# Side-chain swaps in an antibody against a C40 peptidase

The target was a C40 family peptidase from Bacillota, possibly a single domain of the full protein. The site combined strands, loops and a helical stretch bearing neighboring tyrosines.

Target sequence: MGVPYVWGGTAPDGWDCSGYTQYVMKENGITIPRTAVEQYNTGTAVNKTDLKAGDLVFFTTYKPGASHVGFYMGDGKFIHASSAAKEVTINSLSEDYYTQHYIGARRYIQ

Starting antibody Fv: VH: EVKLVESGEGLVKPGGSLKLSCAASGFTFSSYAMSWVRQTPEKRLDWVAYIRKSGDGAYYADTVKGRFTISRDNARNTLYLQMSSLKSEDTAMYYCTRNHILAEGSYMDVWGTGTTVTVSS VL: DIVMTQSQKFMSTSVGDRVSVTCKASQNVDEAVAWYQQKSGQSPKVVIYSASFRFSGVPDRFTGSGSGTDFTLTISNVQSEDLAEYFCHQSKEDPQTFGGGTKLEIK

The two are predicted to dock like this:
């Protein structure tokens, strides 16, 4: 199942990170909550060492709690939307920024 | 080796046109958004334009909107800036930059060597 | 447009000292601030991103701090090679904007 179906493109207008993940999941027949906080609180917890493609990865950025989310793609990489940067993009979980801000992962696809 | 090299320097009169190029090497060009940033003779840095990695979206500073066009050729690993209706205040060193995108915002992790545009009568 | 103000145009210091370059945004930019170093005759280079993260290869004597509107680049144990102009930059909103620069002089 190719959960991160939308790769390399631009974020749709008006979407934030969790809107992007919700849209992608809906296009794959899976309903998840709208906000990053709710997405973090609902799915099945996954240890970082057990990540599989399609798992949601969560970060705390400039506010407490889950404020950013993307899809793990395998090989230490994830895809996410940032409206401030105007793109859906791929980053590495090993970047210092993402290592420091990582708070956990959730699985919705068994 | 990651590298950005600008070209197309010139001396033009007000109202003239000039096209800048930026050759990229050492990385997957189509995976990165790119910008043009200029530095005036007074050393002020001005963001000029930004283009998405696919080239399907472009964004401009108000001072150049309608006069400049950013574009890219991902097959040739080249970024462009078409400048028209040039004004004396467009005189600057023009840098090509690679953008690193984060959850919130971005930064320019690679800068080219720059190319000079001089607009004078 | 968001104005980034570096109130100190010039700063003079000695090797081994600690110096702080300040930058104030006209409105909230969260942590979407980077600091660029430009040595004479060279292109700018990023030293700090997202307010407080050092770019790869930047010495740990460079630290960034702040969020919201007030940002600081601190250089501890200043070295002669730190002679440069330093610019803050926000990427929270278009147009992206830079501060006016602070030129650091080493005695």
């Amino acid at each position: 199942m190719g959960v991160p179906y939308v790769w390399g493109g631009t974020a749709p207008d008006g979407w934030d990170c969790s809107g992007y993940t919700q849209y992608v999941m809906k296009e794959n027949g899976i309903t998840i909550p709208r906000t990053a906080v709710e997405q973090y609180n609902t799915g099945t917890a996954v240890n970082k060492t057990d990540l599989k493609a399609g798992d949601l990865v969560f970060f705390t950025t400039y506010k407490p709690g889950a404020s950013h989310v993307g899809f793990y793609m395998g090989d230490g990489k994830f895809i996410h939307a940032s409206s401030a940067a105007k793109e859906v993009t791929i980053n590495s979980l090993s970047e210092d920024y993402y290592t420091q801000h990582y708070i956990g992962a959730r699985r919705y696809i068994q | 080796e990651v590298k950005l090299v600008e070209s197309g320097e010139g001396l033009v009169k007000p109202g003239g046109s000039l096209k800048l190029s930026c050759a990229a090497s050492g990385f997957t060009f189509s995976s990165y958004a790119m910008s043009w940033v200029r530095q005036t003779p007074e050393k002020r840095l001005d963001w000029v334009a930004y283009i998405r990695k696919s080239g399907d979206g472009a964004y401009y500073a108000d001072t150049v909107k309608g006069r400049f066009t950013i574009s890219r050729d991902n097959a040739r690993n080249t970024l462009y800036l078409q400048m028209s209706s040039l004004k004396s205040e467009d005189t600057a060193m023009y840098y090509c930059t690679r953008n690193h995108i984060l959850a919130e915002g971005s930064y320019m992790d690679v800068w080219g060597t720059g190319t000079t545009v001089t607009v004078s009568s | 447009d968001i104005v980034m103000t570096q109130s100190q145009k010039f700063m003079s210091t000695s090797v081994g000292d600690r110096v702080s370059v300040t930058c104030k945004a006209s409105q909230n930019v969260d942590e979407a601030v980077a600091w660029y170093q430009q040595k004479s005759g060279q292109s700018p280079k990023v030293v700090i991103y997202s307010a407080s993260f050092r770019f790869s290869g930047v010495p740990d004597r460079f630290t960034g701090s702040g969020s919201g509107t007030d940002f600081t680049l601190t250089i501890s144990n200043v070295q002669s090679e730190d002679l440069a102009e330093y610019f803050c930059h926000q990427s929270k909103e278009d147009p992206q904007t830079f501060g006016g620069g602070t030129k650091l002089e080493i005695k």

All structures and binding outcomes here were computed, and none came from an experiment. Antibody residues carry H: or L: for the heavy or light chain, numbered sequentially along each; target residues have no prefix.

Initially, CDR-H3 reached Tyr62, His68, Tyr97 and Tyr98, CDR-H2 lay along Ala85 to Val88, and CDR-L2 met the helix. Each mutant was built on the best design so far, the working design, and compared with it.

## Tryptophan at H:50, lysine at H:104

With tryptophan in place of H:Tyr50 and lysine in place of H:Glu104, the binder was predicted to underperform the starting design badly. The tyrosine had hydrogen-bonded to Glu87 and the Ala85 backbone, while the glutamate had rested against Tyr62. The mutant could not be placed reliably on the target, leaving no contacts to explain the drop.

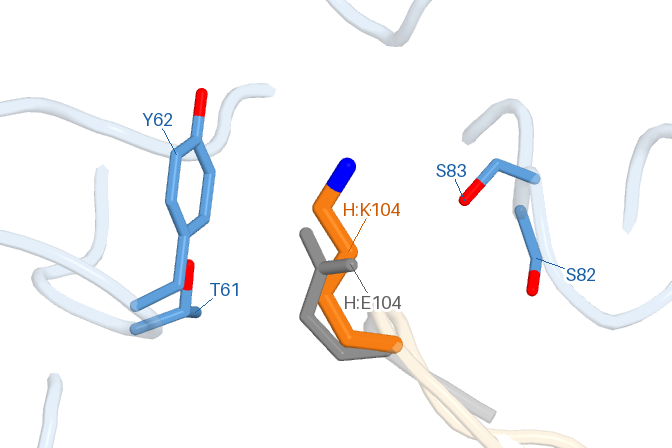
Lysine (orange) in place of H:Glu104 (gray), with target residues Thr61, Tyr62, Ser82 and Ser83 in blue. Dashes in these pictures mark polar contacts in a single prediction; the text goes by what most predictions agree on, which may be fewer bonds.

## Phenylalanine at H:50, threonine at L:94

Phenylalanine in place of H:Tyr50, with threonine in place of L:Asp94, left computed binding about level and was not kept. The tyrosine's hydrogen bonds vanished, as did the aspartate's salt bridge to Lys86. New contacts elsewhere, including a salt bridge between H:Arg52 and Glu87, may have compensated.

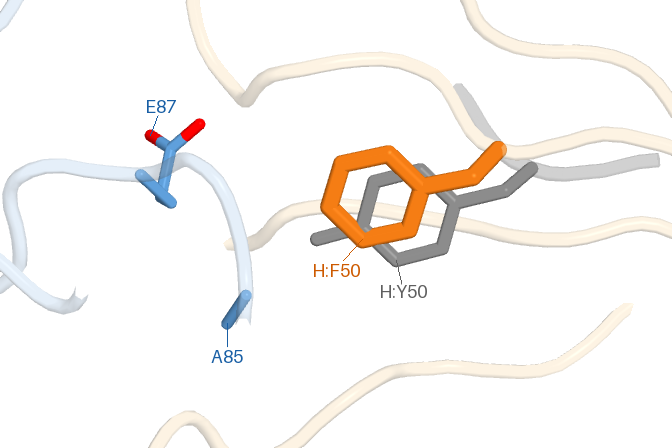
Phenylalanine in place of H:Tyr50, with Ala85 and Glu87.

## Aspartate at H:103, tyrosine at L:30

Putting aspartate in place of H:Ala103 and tyrosine in place of L:Asp30 was predicted to tighten binding. Like alanine, H:Asp103 sat against His68, but its side chain also hydrogen-bonded to Tyr97 and Tyr98, whose hydroxyls are natural partners for a carboxylate. L:Tyr30 leaned on Tyr62, which its predecessor had only grazed. Either swap could have driven the gain, and both entered the working design.

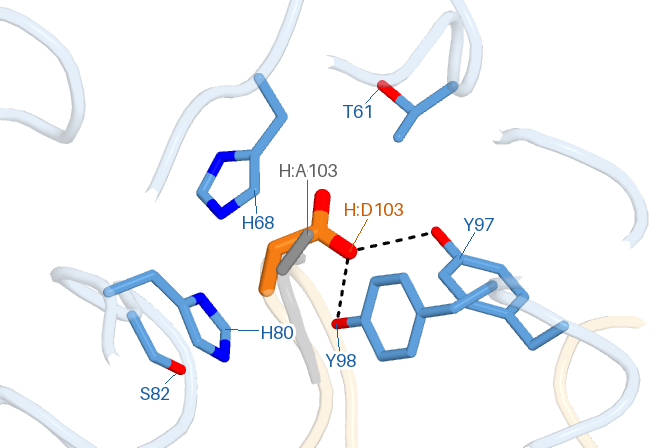
Aspartate in place of H:Ala103, with His68, Ser82, Tyr97 and Tyr98.

## Tyrosine at H:104

The mutant with tyrosine in place of H:Glu104 was modelled to bind worse and was dropped. The ring kept glutamate's contact with Tyr62, added packing against Ser83 and hydrogen-bonded to the Ser67 backbone. These extra contacts did not explain the decline; perhaps glutamate's charge or flexibility mattered more.

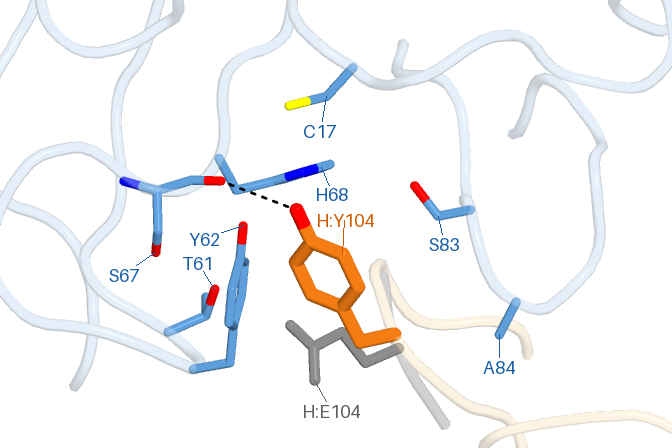
Tyrosine in place of H:Glu104, with Tyr62, Ser67 and Ser83.

## Phenylalanine at H:52, tryptophan at L:49

With phenylalanine in place of H:Arg52 and tryptophan in place of the framework residue L:Tyr49, the antibody was expected to bind far less tightly than the working design. Phenylalanine touched Thr10 and Glu87 but could not reproduce arginine's salt bridge to Glu87 or hydrogen bond to the Lys86 backbone. Tryptophan pressed on Tyr97, which the tyrosine had only brushed.

Elsewhere, H:Leu102 lost its packing against Tyr97 and L:Asp94 its salt bridge, suggesting that one or both rings disturbed the wider interface. Neither was kept.

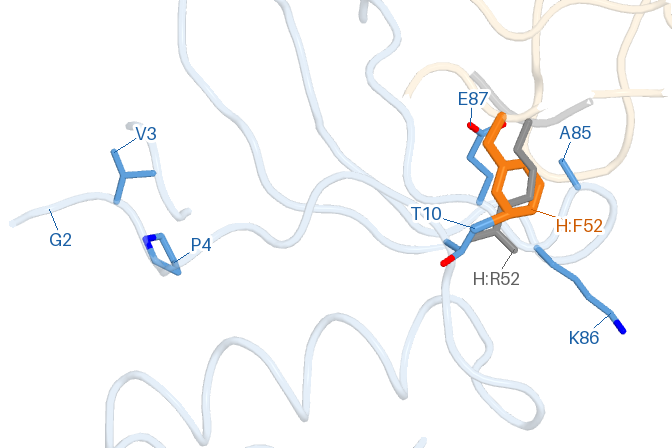
Phenylalanine in place of H:Arg52, with Thr10, Lys86 and Glu87.

## Leucine at H:50, tryptophan at H:101

The binder with leucine in place of H:Tyr50 and tryptophan in place of H:Ile101 fell short of the working design in predicted binding. Leucine made no lasting contact, giving up tyrosine's packing and hydrogen bond at Ala85. Tryptophan, for all its bulk, only repeated isoleucine's contacts with Ala84, Ala85 and Asn91. Either change might have been costly, and both were discarded.

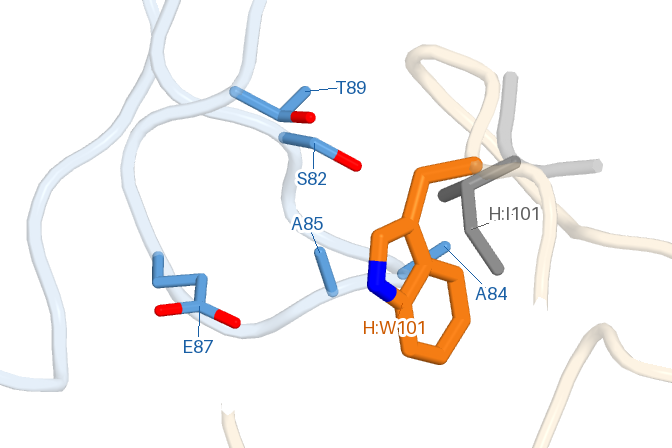
Tryptophan in place of H:Ile101, with Ala84, Ala85 and Thr89.

## Tryptophan at H:59, tyrosine at L:53

Tryptophan in place of H:Tyr59 and tyrosine in place of L:Phe53 gave an essentially flat computed result. Tryptophan lay against Lys86 as tyrosine had. L:Tyr53 retained the packing against Asp96, Tyr97 and Gln100 and added a hydrogen bond to His101. Both positions seemed to tolerate another aromatic ring, but the working design stayed unchanged.

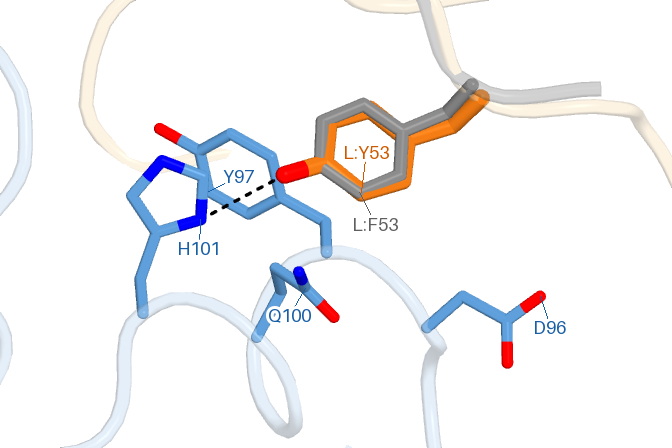
Tyrosine in place of L:Phe53, with Asp96, Tyr97, Gln100 and His101.

## Valine at H:101

Valine in place of H:Ile101 was expected to make binding tighter, and it joined the working design. Both residues nestled against Ala84 and Ala85 and hydrogen-bonded to Asn91 through their backbone, so the contacts offered no explanation. Valine is one carbon smaller and may simply have fitted this alanine-lined loop more comfortably.

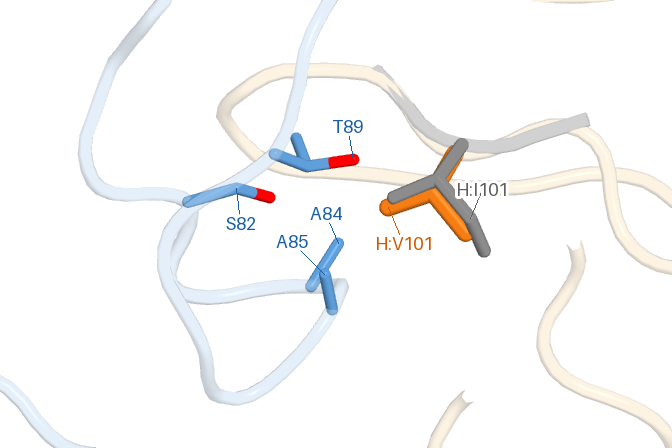
Valine in place of H:Ile101, with Ser82, Ala84, Ala85 and Thr89.

## Phenylalanine at H:105 and L:30

The mutant with phenylalanine in place of both H:Gly105 and L:Tyr30 was predicted to bind worse and was set aside. Glycine had skimmed Ala84, whereas H:Phe105 reached Tyr97. L:Phe30 stayed against Tyr62. Meanwhile, H:Asp103 lost its side-chain hydrogen bond to Tyr98, possibly because added bulk shifted the loop, though the missing hydroxyl at L:30 could also have hurt.

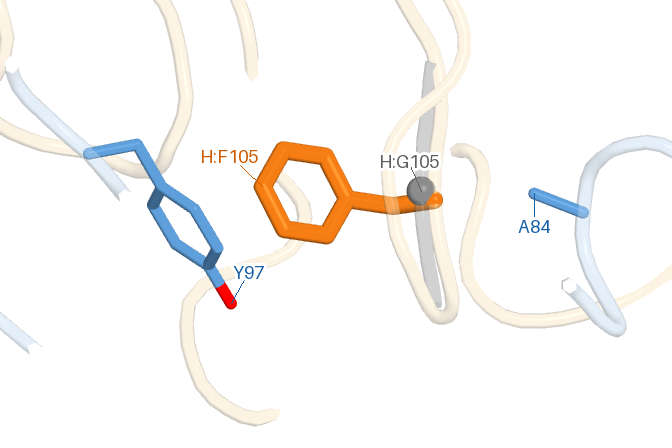
Phenylalanine in place of H:Gly105, with Ala84 and Tyr97.

## Arginine at H:100

With arginine in place of H:His100, the antibody was modelled to bind less tightly than the working design. Histidine had hydrogen-bonded to Glu95, while arginine hardly met that residue despite its complementary charge. Geometry probably counted for more than charge here, and histidine stayed.

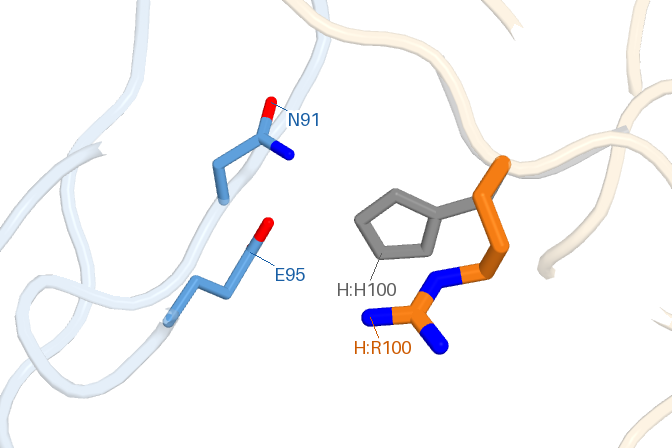
Arginine in place of H:His100, with Asn91 and Glu95.

## Tyrosine at H:103, isoleucine at H:104

The binder with tyrosine in place of H:Asp103 and isoleucine in place of H:Glu104 trailed the working design by a wide predicted margin. Tyrosine spread across Cys17, Thr61, Tyr62 and His68 but lacked aspartate's side-chain hydrogen bonds to Tyr97 and Tyr98. Isoleucine still touched Tyr62 but lost glutamate's hydrogen bond to Ser83. Broader packing apparently could not replace the acidic pair, which remained.

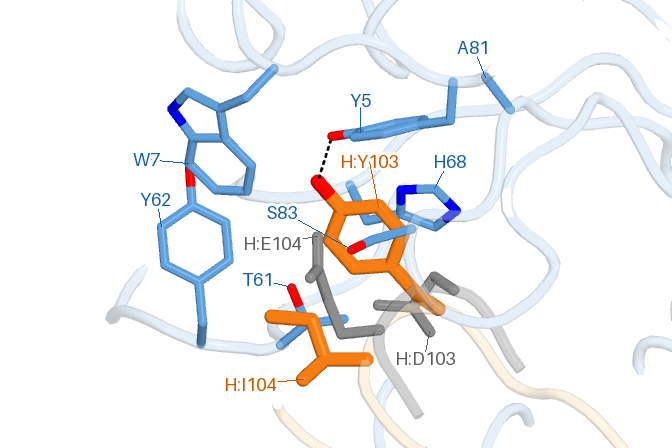
Tyrosine in place of H:Asp103 and isoleucine in place of H:Glu104, with Thr61, Tyr62, His68 and Ser83.

## Threonine at H:101

Threonine in place of H:Val101 was roughly neutral for computed binding, so valine stayed. Threonine preserved the Ala85 contact and the backbone hydrogen bond to Asn91, though not the packing against Ala84. The two side chains have similar shapes, suggesting that size mattered more here than polarity.

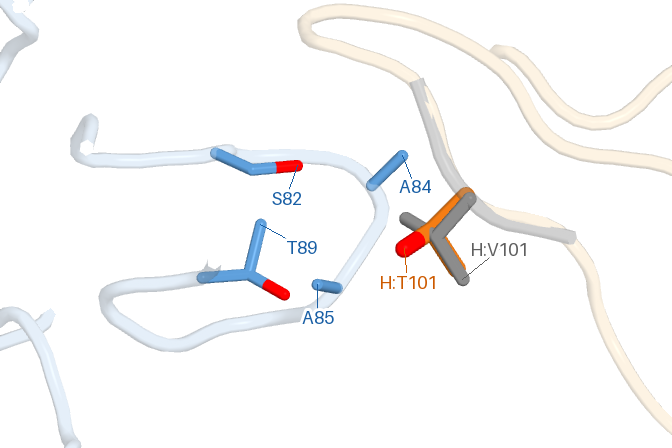
Threonine in place of H:Val101, with Ala84, Ala85 and Thr89.

## Valine at H:99, serine at H:105

Introducing valine in place of H:Asn99 and serine in place of H:Gly105 was predicted to strengthen binding, and both were carried forward. Neither residue at H:99 consistently touched the target, and serine, like glycine, only grazed Ala84. The contacts left the gain unexplained, although either swap might have steadied CDR-H3 by restricting its backbone.

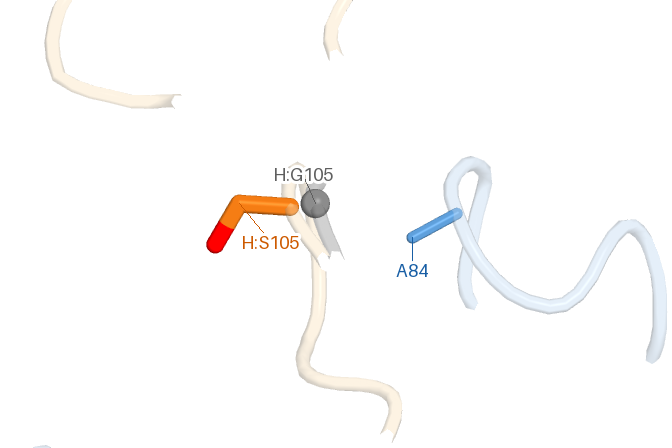
Serine in place of H:Gly105, with Ala84.

## Isoleucine at H:101, tyrosine at H:104

The mutant with isoleucine in place of H:Val101 and tyrosine in place of H:Glu104 was computed to bind much worse and was dropped. Isoleucine met Ala84 and Ala85 where valine had met Ala85 and Thr89, and tyrosine kept the Tyr62 contact. H:Lys53 lost a salt bridge to Glu87, and the H:Asp103 side chain traded its hydrogen bond to Tyr98 for one to Thr61. The result agreed with the earlier single swaps, which had favored valine and glutamate.

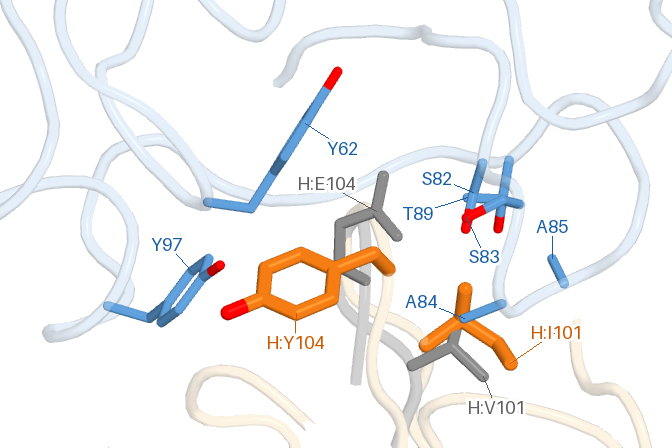
Isoleucine in place of H:Val101 and tyrosine in place of H:Glu104, with Tyr62, Ala84, Ala85 and Thr89.

## Threonine at H:52, leucine at H:106

With threonine in place of H:Arg52 and leucine in place of H:Ser106, the antibody was expected to bind about as tightly as the working design, which was retained. Threonine touched Glu87 but gave up arginine's contacts with Lys86. Leucine settled against Ala84, which serine had scarcely reached, and H:Asp56 no longer sat close to the like-charged Glu87. Gains and losses may have cancelled.

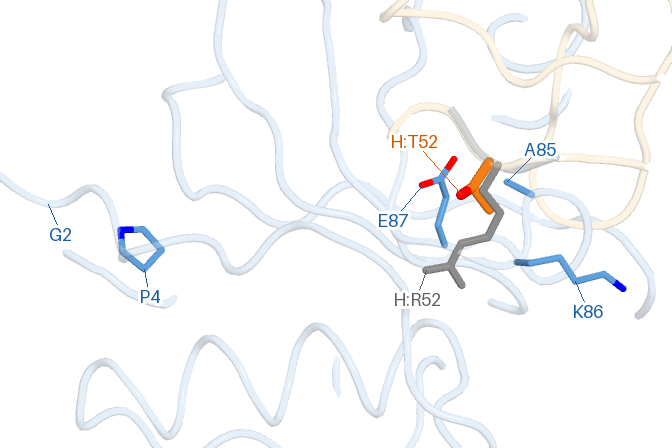
Threonine in place of H:Arg52, with Ala85, Lys86 and Glu87.

## The resulting design

The best design overall carried valine in place of both H:Asn99 and H:Ile101, aspartate in place of H:Ala103, serine in place of H:Gly105 and tyrosine in place of L:Asp30. It was predicted to bind far better than the start, with a confidently modelled interface.

Final sequence: VH: EVKLVESGEGLVKPGGSLKLSCAASGFTFSSYAMSWVRQTPEKRLDWVAYIRKSGDGAYYADTVKGRFTISRDNARNTLYLQMSSLKSEDTAMYYCTRVHVLDESSYMDVWGTGTTVTVSS VL: DIVMTQSQKFMSTSVGDRVSVTCKASQNVYEAVAWYQQKSGQSPKVVIYSASFRFSGVPDRFTGSGSGTDFTLTISNVQSEDLAEYFCHQSKEDPQTFGGGTKLEIK

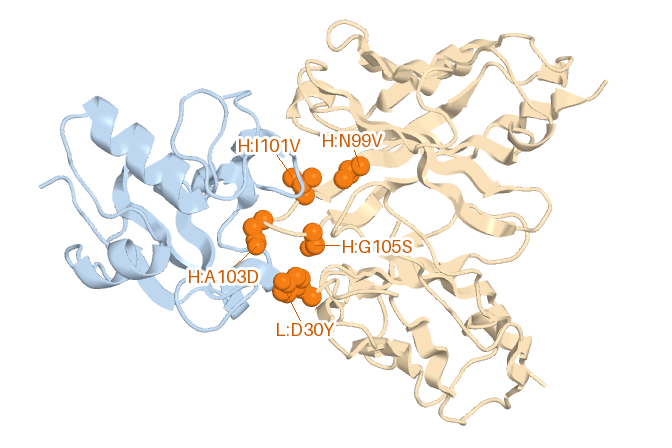
The final complex, with the target pale blue, the antibody pale orange and the changed side chains as orange spheres.

## What this target wanted from a binder

The predictions favored an interface centered on CDR-H3: histidine at H:100 to hydrogen-bond with Glu95, a small branched residue at H:101 beside Ala85, and glutamate at H:104 against Tyr62. Aspartate at H:103, bonded to Tyr97 and Tyr98, and tyrosine at L:30, against Tyr62, were favored as a pair, as were valine at H:99 and serine at H:105.

Around this core, the favored design placed aromatic rings at H:50, H:59 and L:53 against Ala85, Lys86 and the helix. H:Leu102 lay against Tyr97 and Tyr98 and H:Lys53 paired with Glu87, though neither was varied. H:Arg52 and L:Asp94 appeared replaceable by threonine, at least alongside their companion swaps.

The clearest things to avoid were arginine at H:100 and tyrosine at H:104, each of which weakened predicted binding alone. New aromatic rings at H:52, H:101, H:103 and H:105 also fared poorly, although always with a second swap. Overall, the predictions favored compact side chains and well-placed polar groups in CDR-H3 over added aromatic bulk.